Student: The target is a DUF2927 domain-containing protein from Rhodobacterales: MRIAAALLAACLPGLALAQEFVEANGPMSDDDFYNAVSCGADPGGECRKPLVKWDRLGPIRIAVRQIDDAYLGGKKLRAAAALERAIQALNGADAGFRVVEVDAAADAEIEVFFFDLERGDPIAGTGIEGVDGSPLGGASTRVLFERETGRIRQVAIIFSTTLQIRAYESVMLEELTQAMGLMTDIRNPYYDETSVFSQDTNASTELGEQDIMALKRHYARP

The starting design is a 64-residue minibinder: MSELSIEEMILREVSKRMKVKASEEIAPGVWKFYGEIDGDRVTVVPPDDLGDDARVYVKIEREQ

Backbone model:
Amino acid sequence: MRIAAALLAACLPGLALAQEFVEANGPMSDDDFYNAVSCGADPGGECRKPLVKWDRLGPIRIAVRQIDDAYLGGKKLRAAAALERAIQALNGADAGFRVVEVDAAADAEIEVFFFDLERGDPIAGTGIEGVDGSPLGGASTRVLFERETGRIRQVAIIFSTTLQIRAYESVMLEELTQAMGLMTDIRNPYYDETSVFSQDTNASTELGEQDIMALKRHYARP
Amino acid sequence: MSELSIEEMILREVSKRMKVKASEEIAPGVWKFYGEIDGDRVTVVPPDDLGDDARVYVKIEREQ
């Protein structure tokens, strides 16, 4: 007589890809905008992704875990300034979270990597399951979350040498905004200059009005 | 292969040690960074983003 092995129920982390977008034209209502960026819904449609967000006491901690020698000099200074600027912008949205930079990556929930890798190269060296081995864009945000609750557990933000230094401010802000769980872009020319969620541009270096609305709505208490 | 200029070597060393506190685009593609190295105030202007000017400005103000 064989005894069936007990099934071990494990809470597997989800990995969300930040490359999807919703297509629309002209100004979007706040409902359509929020549903697009938070869960990938077409206007008037249903969510295509789970809602994910931070649910923790205290600040969300960010650390720069690695900066490869290819960034030494002006790129490193610019990257550090862009990170500080993005943190100030996110905190200034007054959305119900606070983000702080810390020195020790072991204490951080969000780890930032500046790798000597190009767009299309497999990510390597984070040691994070589900991140290493996947292809790198100019920059990428990888969010690990609890599937049953949508609670974010950790985030990796990875930069490549393909990213032009002139894009550091806008791209850093976009990636940190995605690190808050708003991981779907919008293809809509109306937002090309005004939203960090624009799929087709990286021209915005500040959170737009509806970007702030979306952050507030995402973190509003039920 | 190519040796780094003195200016680039200085910039790389400063970037290793500097804690950046603020920045300002003072002309198109020209950025000024403010921060600290071991409590001393540091100001840095790297070469412009367009690559036409290789000059680097570094100022370190020590506590008296």
């Amino acid at each position: 007589m064989r005894i069936a092995a007990a099934l071990l129920a494990a809470c597997l982390p989800g990995l969300a890809l930040a490359q999807e977008f919703v297509e629309a034209n002209g100004p979007m209502s706040d409902d359509d905008f929020y549903n697009a960026v938070s869960c990938g819904a077409d206007p008037g449609g249903e969510c295509r992704k789970p809602l994910v967000k931070w649910d923790r006491l205290g600040p969300i901690r960010i650390a720069v875990r690695q900066i490869d020698d290819a960034y030494l000099g002006g790129k490193k200074l610019r990257a550090a300034a862009a990170l500080e600027r993005a943190i100030q912008a996110l905190n200034g949205a007054d959305a119900g979270f606070r983000v702080v930079e810390v020195d020790a990556a072991a204490d951080a929930e969000i780890e930032v990597f500046f790798f000597d890798l190009e767009r299309g190269d497999p990510i390597a060296g984070t040691g994070i399951e589900g991140v290493d081995g996947s292809p790198l864009g100019g920059a990428s945000t990888r969010v690990l979350f609890e599937r049953e609750t949508g609670r974010i557990r950790q985030v990796a933000i990875i930069f490549s040498t393909t990213l032009q230094i002139r894009a550091y401010e806008s791209v850093m802000l976009e990636e940190l905004t995605q690190a808050m769980g708003l991981m779907t872009d919008i293809r809509n020319p109306y937002y090309d200059e005004t939203s960090v969620f624009s799929q087709d541009t990286n021209a915005s270096t500040e959170l737009g009005e509806q970007d702030i609305m979306a952050l507030k709505r995402h973190y509003a208490r039920p | 292969m190519s040796e780094l200029s003195i200016e680039e070597m200085i910039l790389r060393e400063v970037s290793k040690r500097m804690k950046v506190k603020a920045s300002e685009e003072i002309a198109p593609g020209v950025w000024k960074f403010y921060g600290e190295i071991d409590g001393d105030r540091v100001t840095v202007v790297p070469p412009d983003d367009l690559g036409d000017d290789a000059r680097v400005y570094v100022k370190i103000e020590r506590e008296q």

How does it sit on the target?

Tutor: All structures and binding outcomes here are computed, not measured. The binder's first helix lies against the target's Leu72 and Gly73 loop. Binder Met18, Val20, Phe33 and Val44 gather around Leu77 in the adjoining target helix, while binder Trp31 and Asp49 reach a charged patch formed by target Arg78, Arg166 and Glu169. This design is our template until a better one replaces it.

Student: What happens with L11T and S15V, in the binder's first helix?

Tutor: They give a large predicted loss. In the template, Leu11 rests on target Gly73, and Ser15 hydrogen-bonds to that glycine's backbone and, through its own backbone, to target Lys76. The edited design cannot be placed reliably. Valine lacks serine's hydroxyl and threonine offers less nonpolar surface than leucine, so either edit could be responsible.

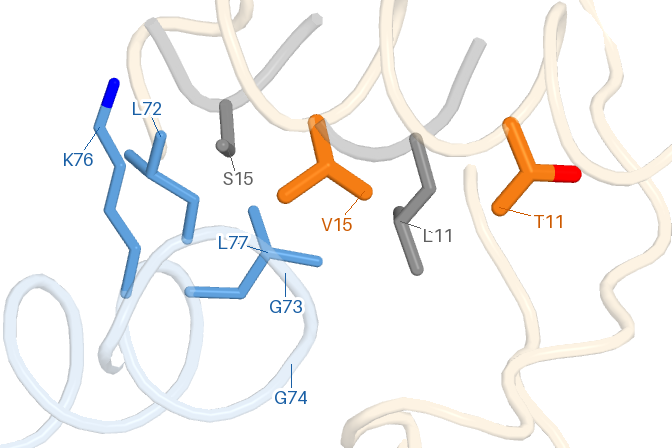
S15V and L11T beside target Leu72, Gly73, Lys76 and Leu77, with old side chains gray, new ones orange and target residues blue. Each close-up shows one of several predicted models, with close polar atoms joined by dashes; the text follows the consensus of the predictions, so the two can differ.

Student: And R12A with D49A?

Tutor: That pair is predicted to be deleterious. Helical Arg12 lies against target Leu72, which alanine only grazes. In a binder loop, Asp49 forms a salt bridge with target Arg78 and touches Ile165 and Arg166; alanine keeps none of this. Lost reach and lost charge may both matter.

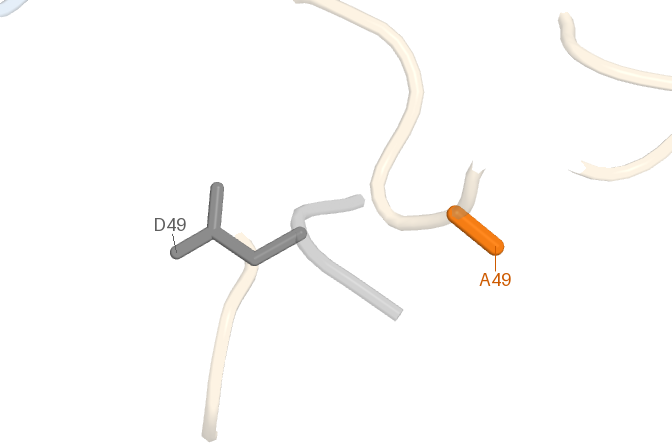
D49A, with the old binder laid onto the new pose and no target residue near enough to draw.

Student: How about S23E and P46L, in the first and third strands?

Tutor: They are expected to reduce affinity sharply. Glu23 meets target Ala81 more fully than serine does, and Leu46 keeps proline's contact with target Gly74. Elsewhere, however, binder Val20 leaves target Leu77, binder Trp31 leaves target Glu169, and the salt bridge to target Arg78 breaks. The larger side chains may shift the sheet.

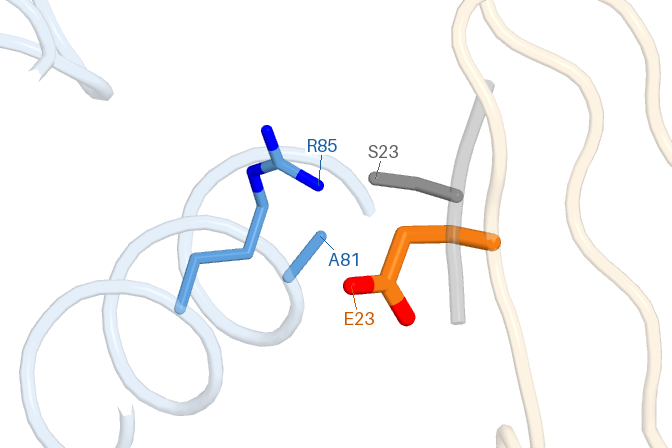
S23E beside target Ala81 and Arg85.

Student: What do A22S and V45I do in those same strands?

Tutor: They bring a predicted gain, and this design becomes the template. Unlike alanine, Ser22 just brushes target Glu84, while position 45 has no lasting target contact before or after. So little changes that the contacts don't explain the result.

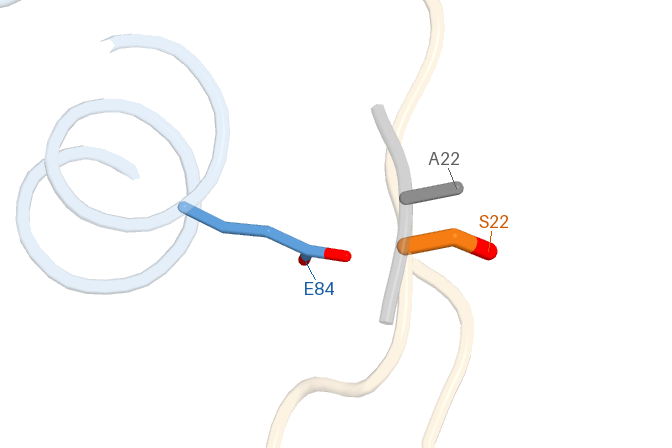
A22S beside target Glu84.

Student: What about W31R and F33Y, in the second strand?

Tutor: Together they are predicted to be neutral, so the template stays. Trp31 lies against target Arg78 and Glu169. Arginine forms a salt bridge with the glutamate but brings its positive charge close to Arg78, and these effects may cancel. Tyr33 covers target Leu77, Arg78 and Ala81, as phenylalanine does.

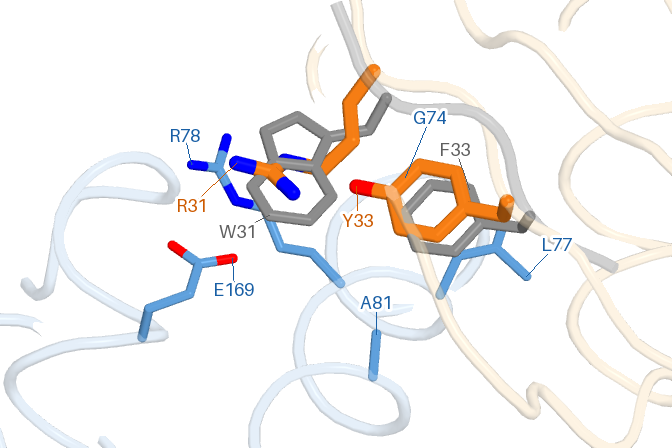
F33Y and W31R with target Leu77, Arg78, Ala81 and Glu169.

Student: And if F33Y comes with P46A?

Tutor: This combination is expected to enhance affinity, and both edits enter the template. Tyr33 retains the ring's contacts. Pro46 by now only skims target Leu77, and alanine stays clear. Binder Val44 also leaves Leu77, while binder Asp48 takes over Asp49's salt bridge to target Arg78 and touches target Ile165. Removing a rigid proline may let the neighbouring loop settle differently, though neither edit is tested alone.

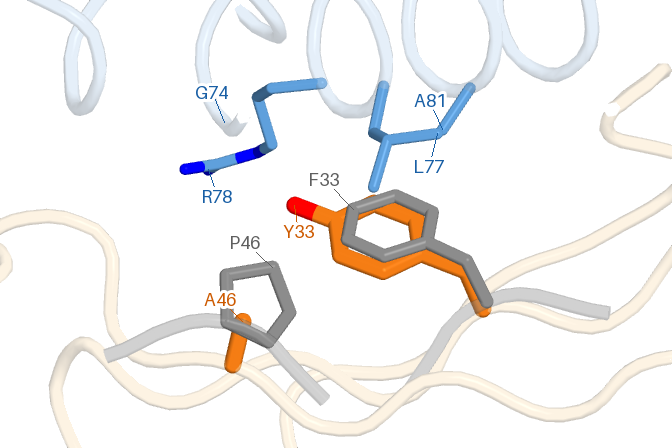
F33Y and P46A with target Gly74, Leu77, Arg78 and Ala81.

Student: What follows from L11K and Y33F?

Tutor: A large predicted loss. Lys11 only grazes target Gly73, where leucine sits snugly, and binder Met18 and Val20 come away from target Leu77. Phe33 keeps tyrosine's contacts and is tolerated in earlier templates, so a charge beside this nonpolar patch is the likelier cause.

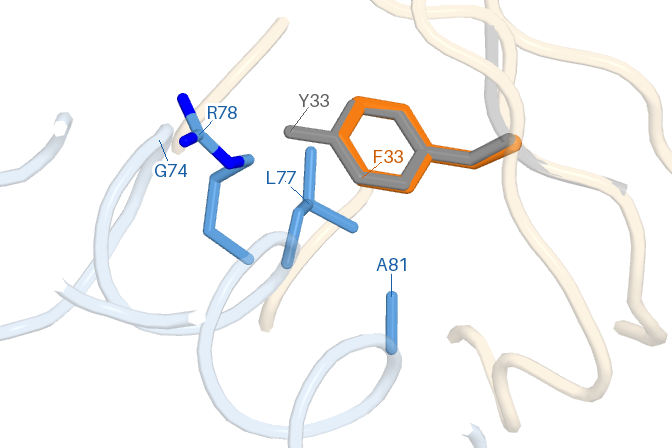
Y33F with target Gly74, Leu77, Arg78 and Ala81.

Student: How do R12T and D49T fare?

Tutor: They are predicted to be neutral and are not kept. Thr12 preserves the contact with target Leu72, and Thr49 gives up only a glancing touch on target Ile165. The contrast with the alanine pair is instructive: threonine still reaches the leucine, and binder Asp49 is probably more dispensable now that Asp48 supplies the salt bridge.

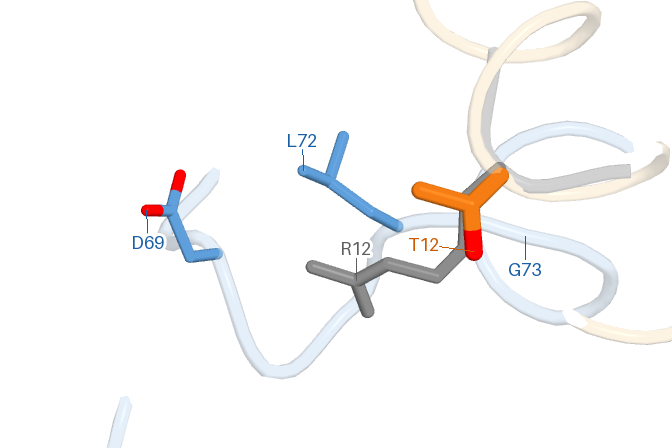
R12T beside target Asp69, Leu72 and Gly73.

Student: What about M18Y, K21L and S23K, running from a loop into the first strand?

Tutor: They are predicted to be strongly deleterious. In the template, Met18 rests on target Leu77, Lys21 brushes target Glu84, and Ser23 has a backbone hydrogen bond with target Arg85. No dependable pose emerges afterwards. A rigid ring might fit worse than flexible methionine, or Lys23 might repel Arg85, but these are guesses.

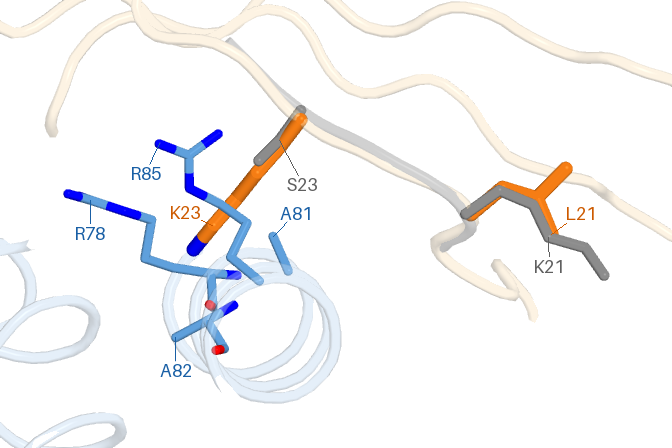
S23K and K21L, laid onto the template's pose, with target Arg78, Ala81, Ala82 and Arg85.

Student: And K16Y in the helix, with V20L in the first strand?

Tutor: These are expected to reduce affinity. Tyr16 touches target Leu72, as lysine does. Leu20 keeps valine's contacts with target Ala80 and Ala81 but loses Leu77, as does binder Met18. Compact valine may suit this spot better than a longer hydrophobic side chain.

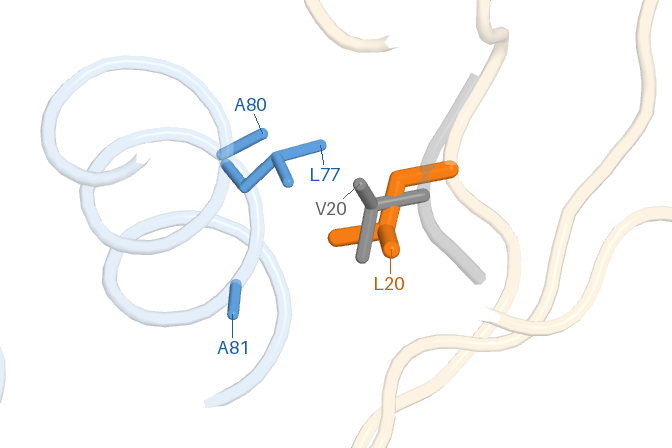
V20L with target Leu77, Ala80 and Ala81.

Student: What comes of L11F with Y33V?

Tutor: The predicted loss is large. Phe11 extends leucine's contact from target Gly73 to Gly74 and Leu77, and binder Val44 returns to Leu77. But Val33 holds none of tyrosine's contacts, binder Ser15 no longer nestles against target Lys76, and binder Val20 leaves Leu77. A ring added on the helix apparently cannot replace one removed from the sheet, and may itself crowd the interface.

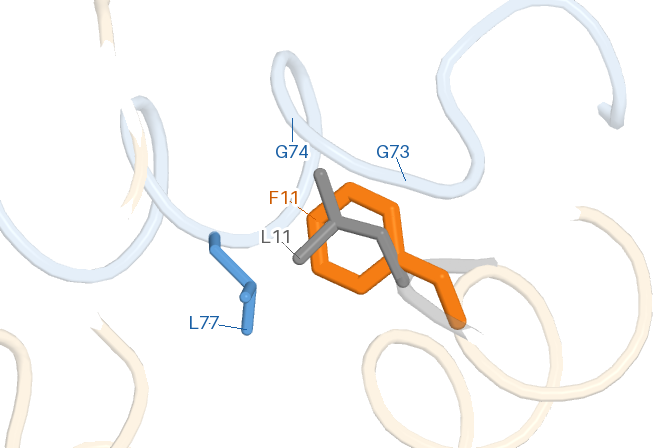
L11F beside target Gly73, Gly74 and Leu77.

Student: How about K16R and K21M?

Tutor: Predicted affinity is about unchanged, and the template stands. Arg16 lies on target Leu72 and Met21 skims target Glu84, much like the lysines they replace. Binder Met18 loses target Leu77 here too, which suggests that this contact alone is not decisive.

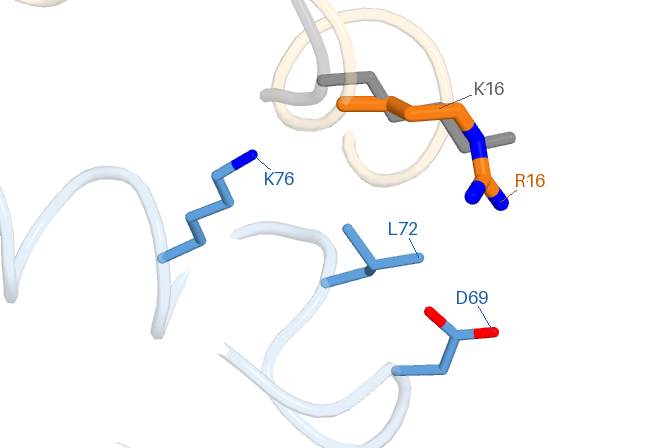
K16R with target Asp69, Leu72 and Lys76.

Student: What do V20T, S22K and Y33W do to the design?

Tutor: They are expected to reduce affinity greatly. Thr20 has only faint contact with target Leu77 and Ala80, Lys22 loses serine's light touch on target Glu84, and Trp33 keeps target Leu77 and Arg78 but not Ala81. Threonine resembles valine in shape, so its hydroxyl may be unwelcome on this nonpolar surface, although tryptophan's bulk could also contribute.

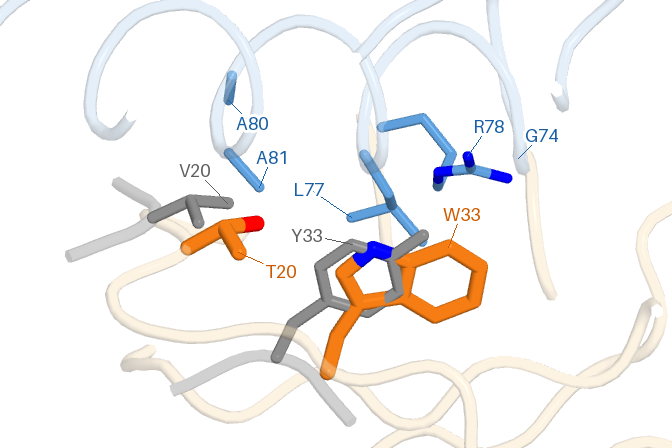
Y33W and V20T with target Leu77, Arg78, Ala80 and Ala81.

Student: And W31R with the loop edits D49E and D52P?

Tutor: This set is predicted to be beneficial and joins the template. Arg31 lies against target Arg78 as tryptophan does, despite the like charge, and adds a salt bridge to target Glu169. Where Asp49 only grazes target Ile165, the longer Glu49 pairs with target Arg166. Position 52 stays off the target, and binder Tyr33 loses target Ala81. The added charge pairs plausibly help, but W31R also appears in a neutral design, so no single edit earns the credit.

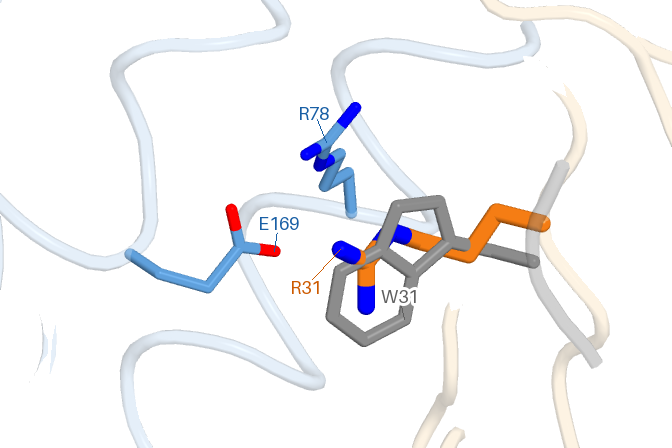
W31R with target Arg78 and Glu169.

Student: What about S2K and P28E in loops, with D40Y in the third strand?

Tutor: There is neither a predicted gain nor a loss, so they are left out. None of these positions engages the target steadily with either side chain, which probably explains why changing their charge matters so little.

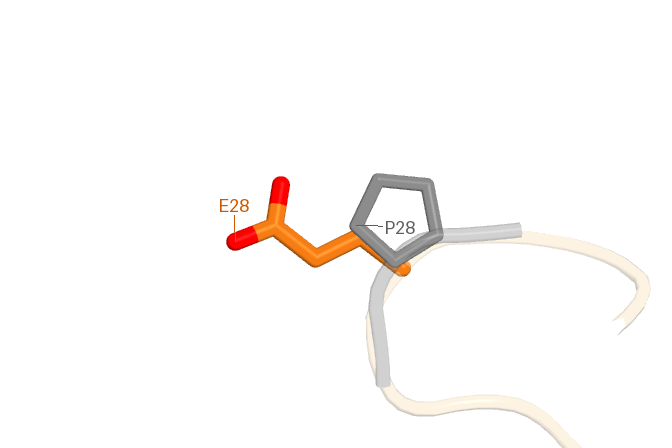
P28E, with no target residue close enough to draw.

Student: And E3D, S5T and E63K, near the binder's ends?

Tutor: These too are predicted to be neutral, leaving the template as it is. Old and new residues alike sit in loops without lasting target contact, and even the charge reversal seems tolerated.

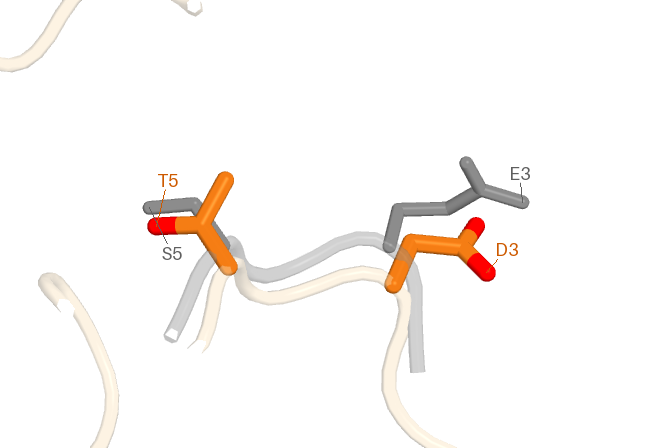
E3D and S5T, with no target residue close enough to show.

Student: Which design comes out best overall?

Tutor: The one carrying A22S, W31R, F33Y, V45I, P46A, D49E and D52P: MSELSIEEMILREVSKRMKVKSSEEIAPGVRKYYGEIDGDRVTVIAPDELGPDARVYVKIEREQ

It shows a large predicted gain over the start, and its interface is modelled with confidence.

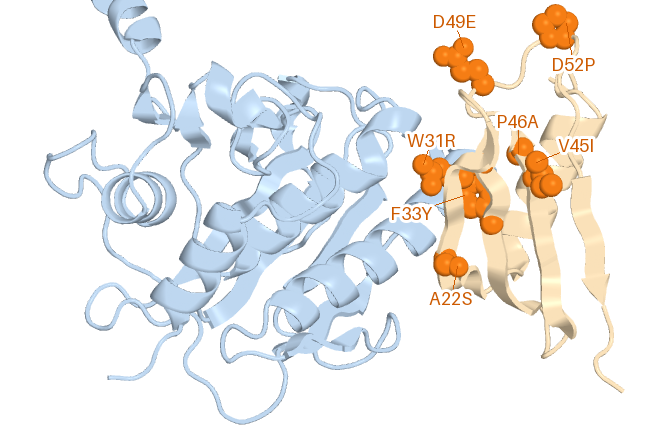
The final complex, with the target pale blue, the binder pale orange and side chains that differ from the start as orange spheres.

Student: So what does this target want from a binder?

Tutor: The predictions favor a close, mostly nonpolar fit around target Gly73 and Leu77. On the binder, that means leucine at 11, a small hydrogen-bonding serine at 15, compact valine at 20 with Met18 nearby, and phenylalanine or tyrosine at 33. Binder positions 12 and 16 lie on target Leu72 and allow some variety, including threonine and arginine respectively.

At the charged patch, they favor complementary partners: binder Asp48 for target Arg78, binder Glu49 for target Arg166 and, in that company, binder Arg31 for target Glu169. Alanine at binder position 46 accompanies this arrangement.

Because the edits come in groups, the warnings are inferences. The predictions argue against polar or charged residues at binder position 11, removing the hydroxyl at 15, a longer or polar residue at 20, a much smaller or larger one at 33, and leaving target Arg78 without an acidic partner.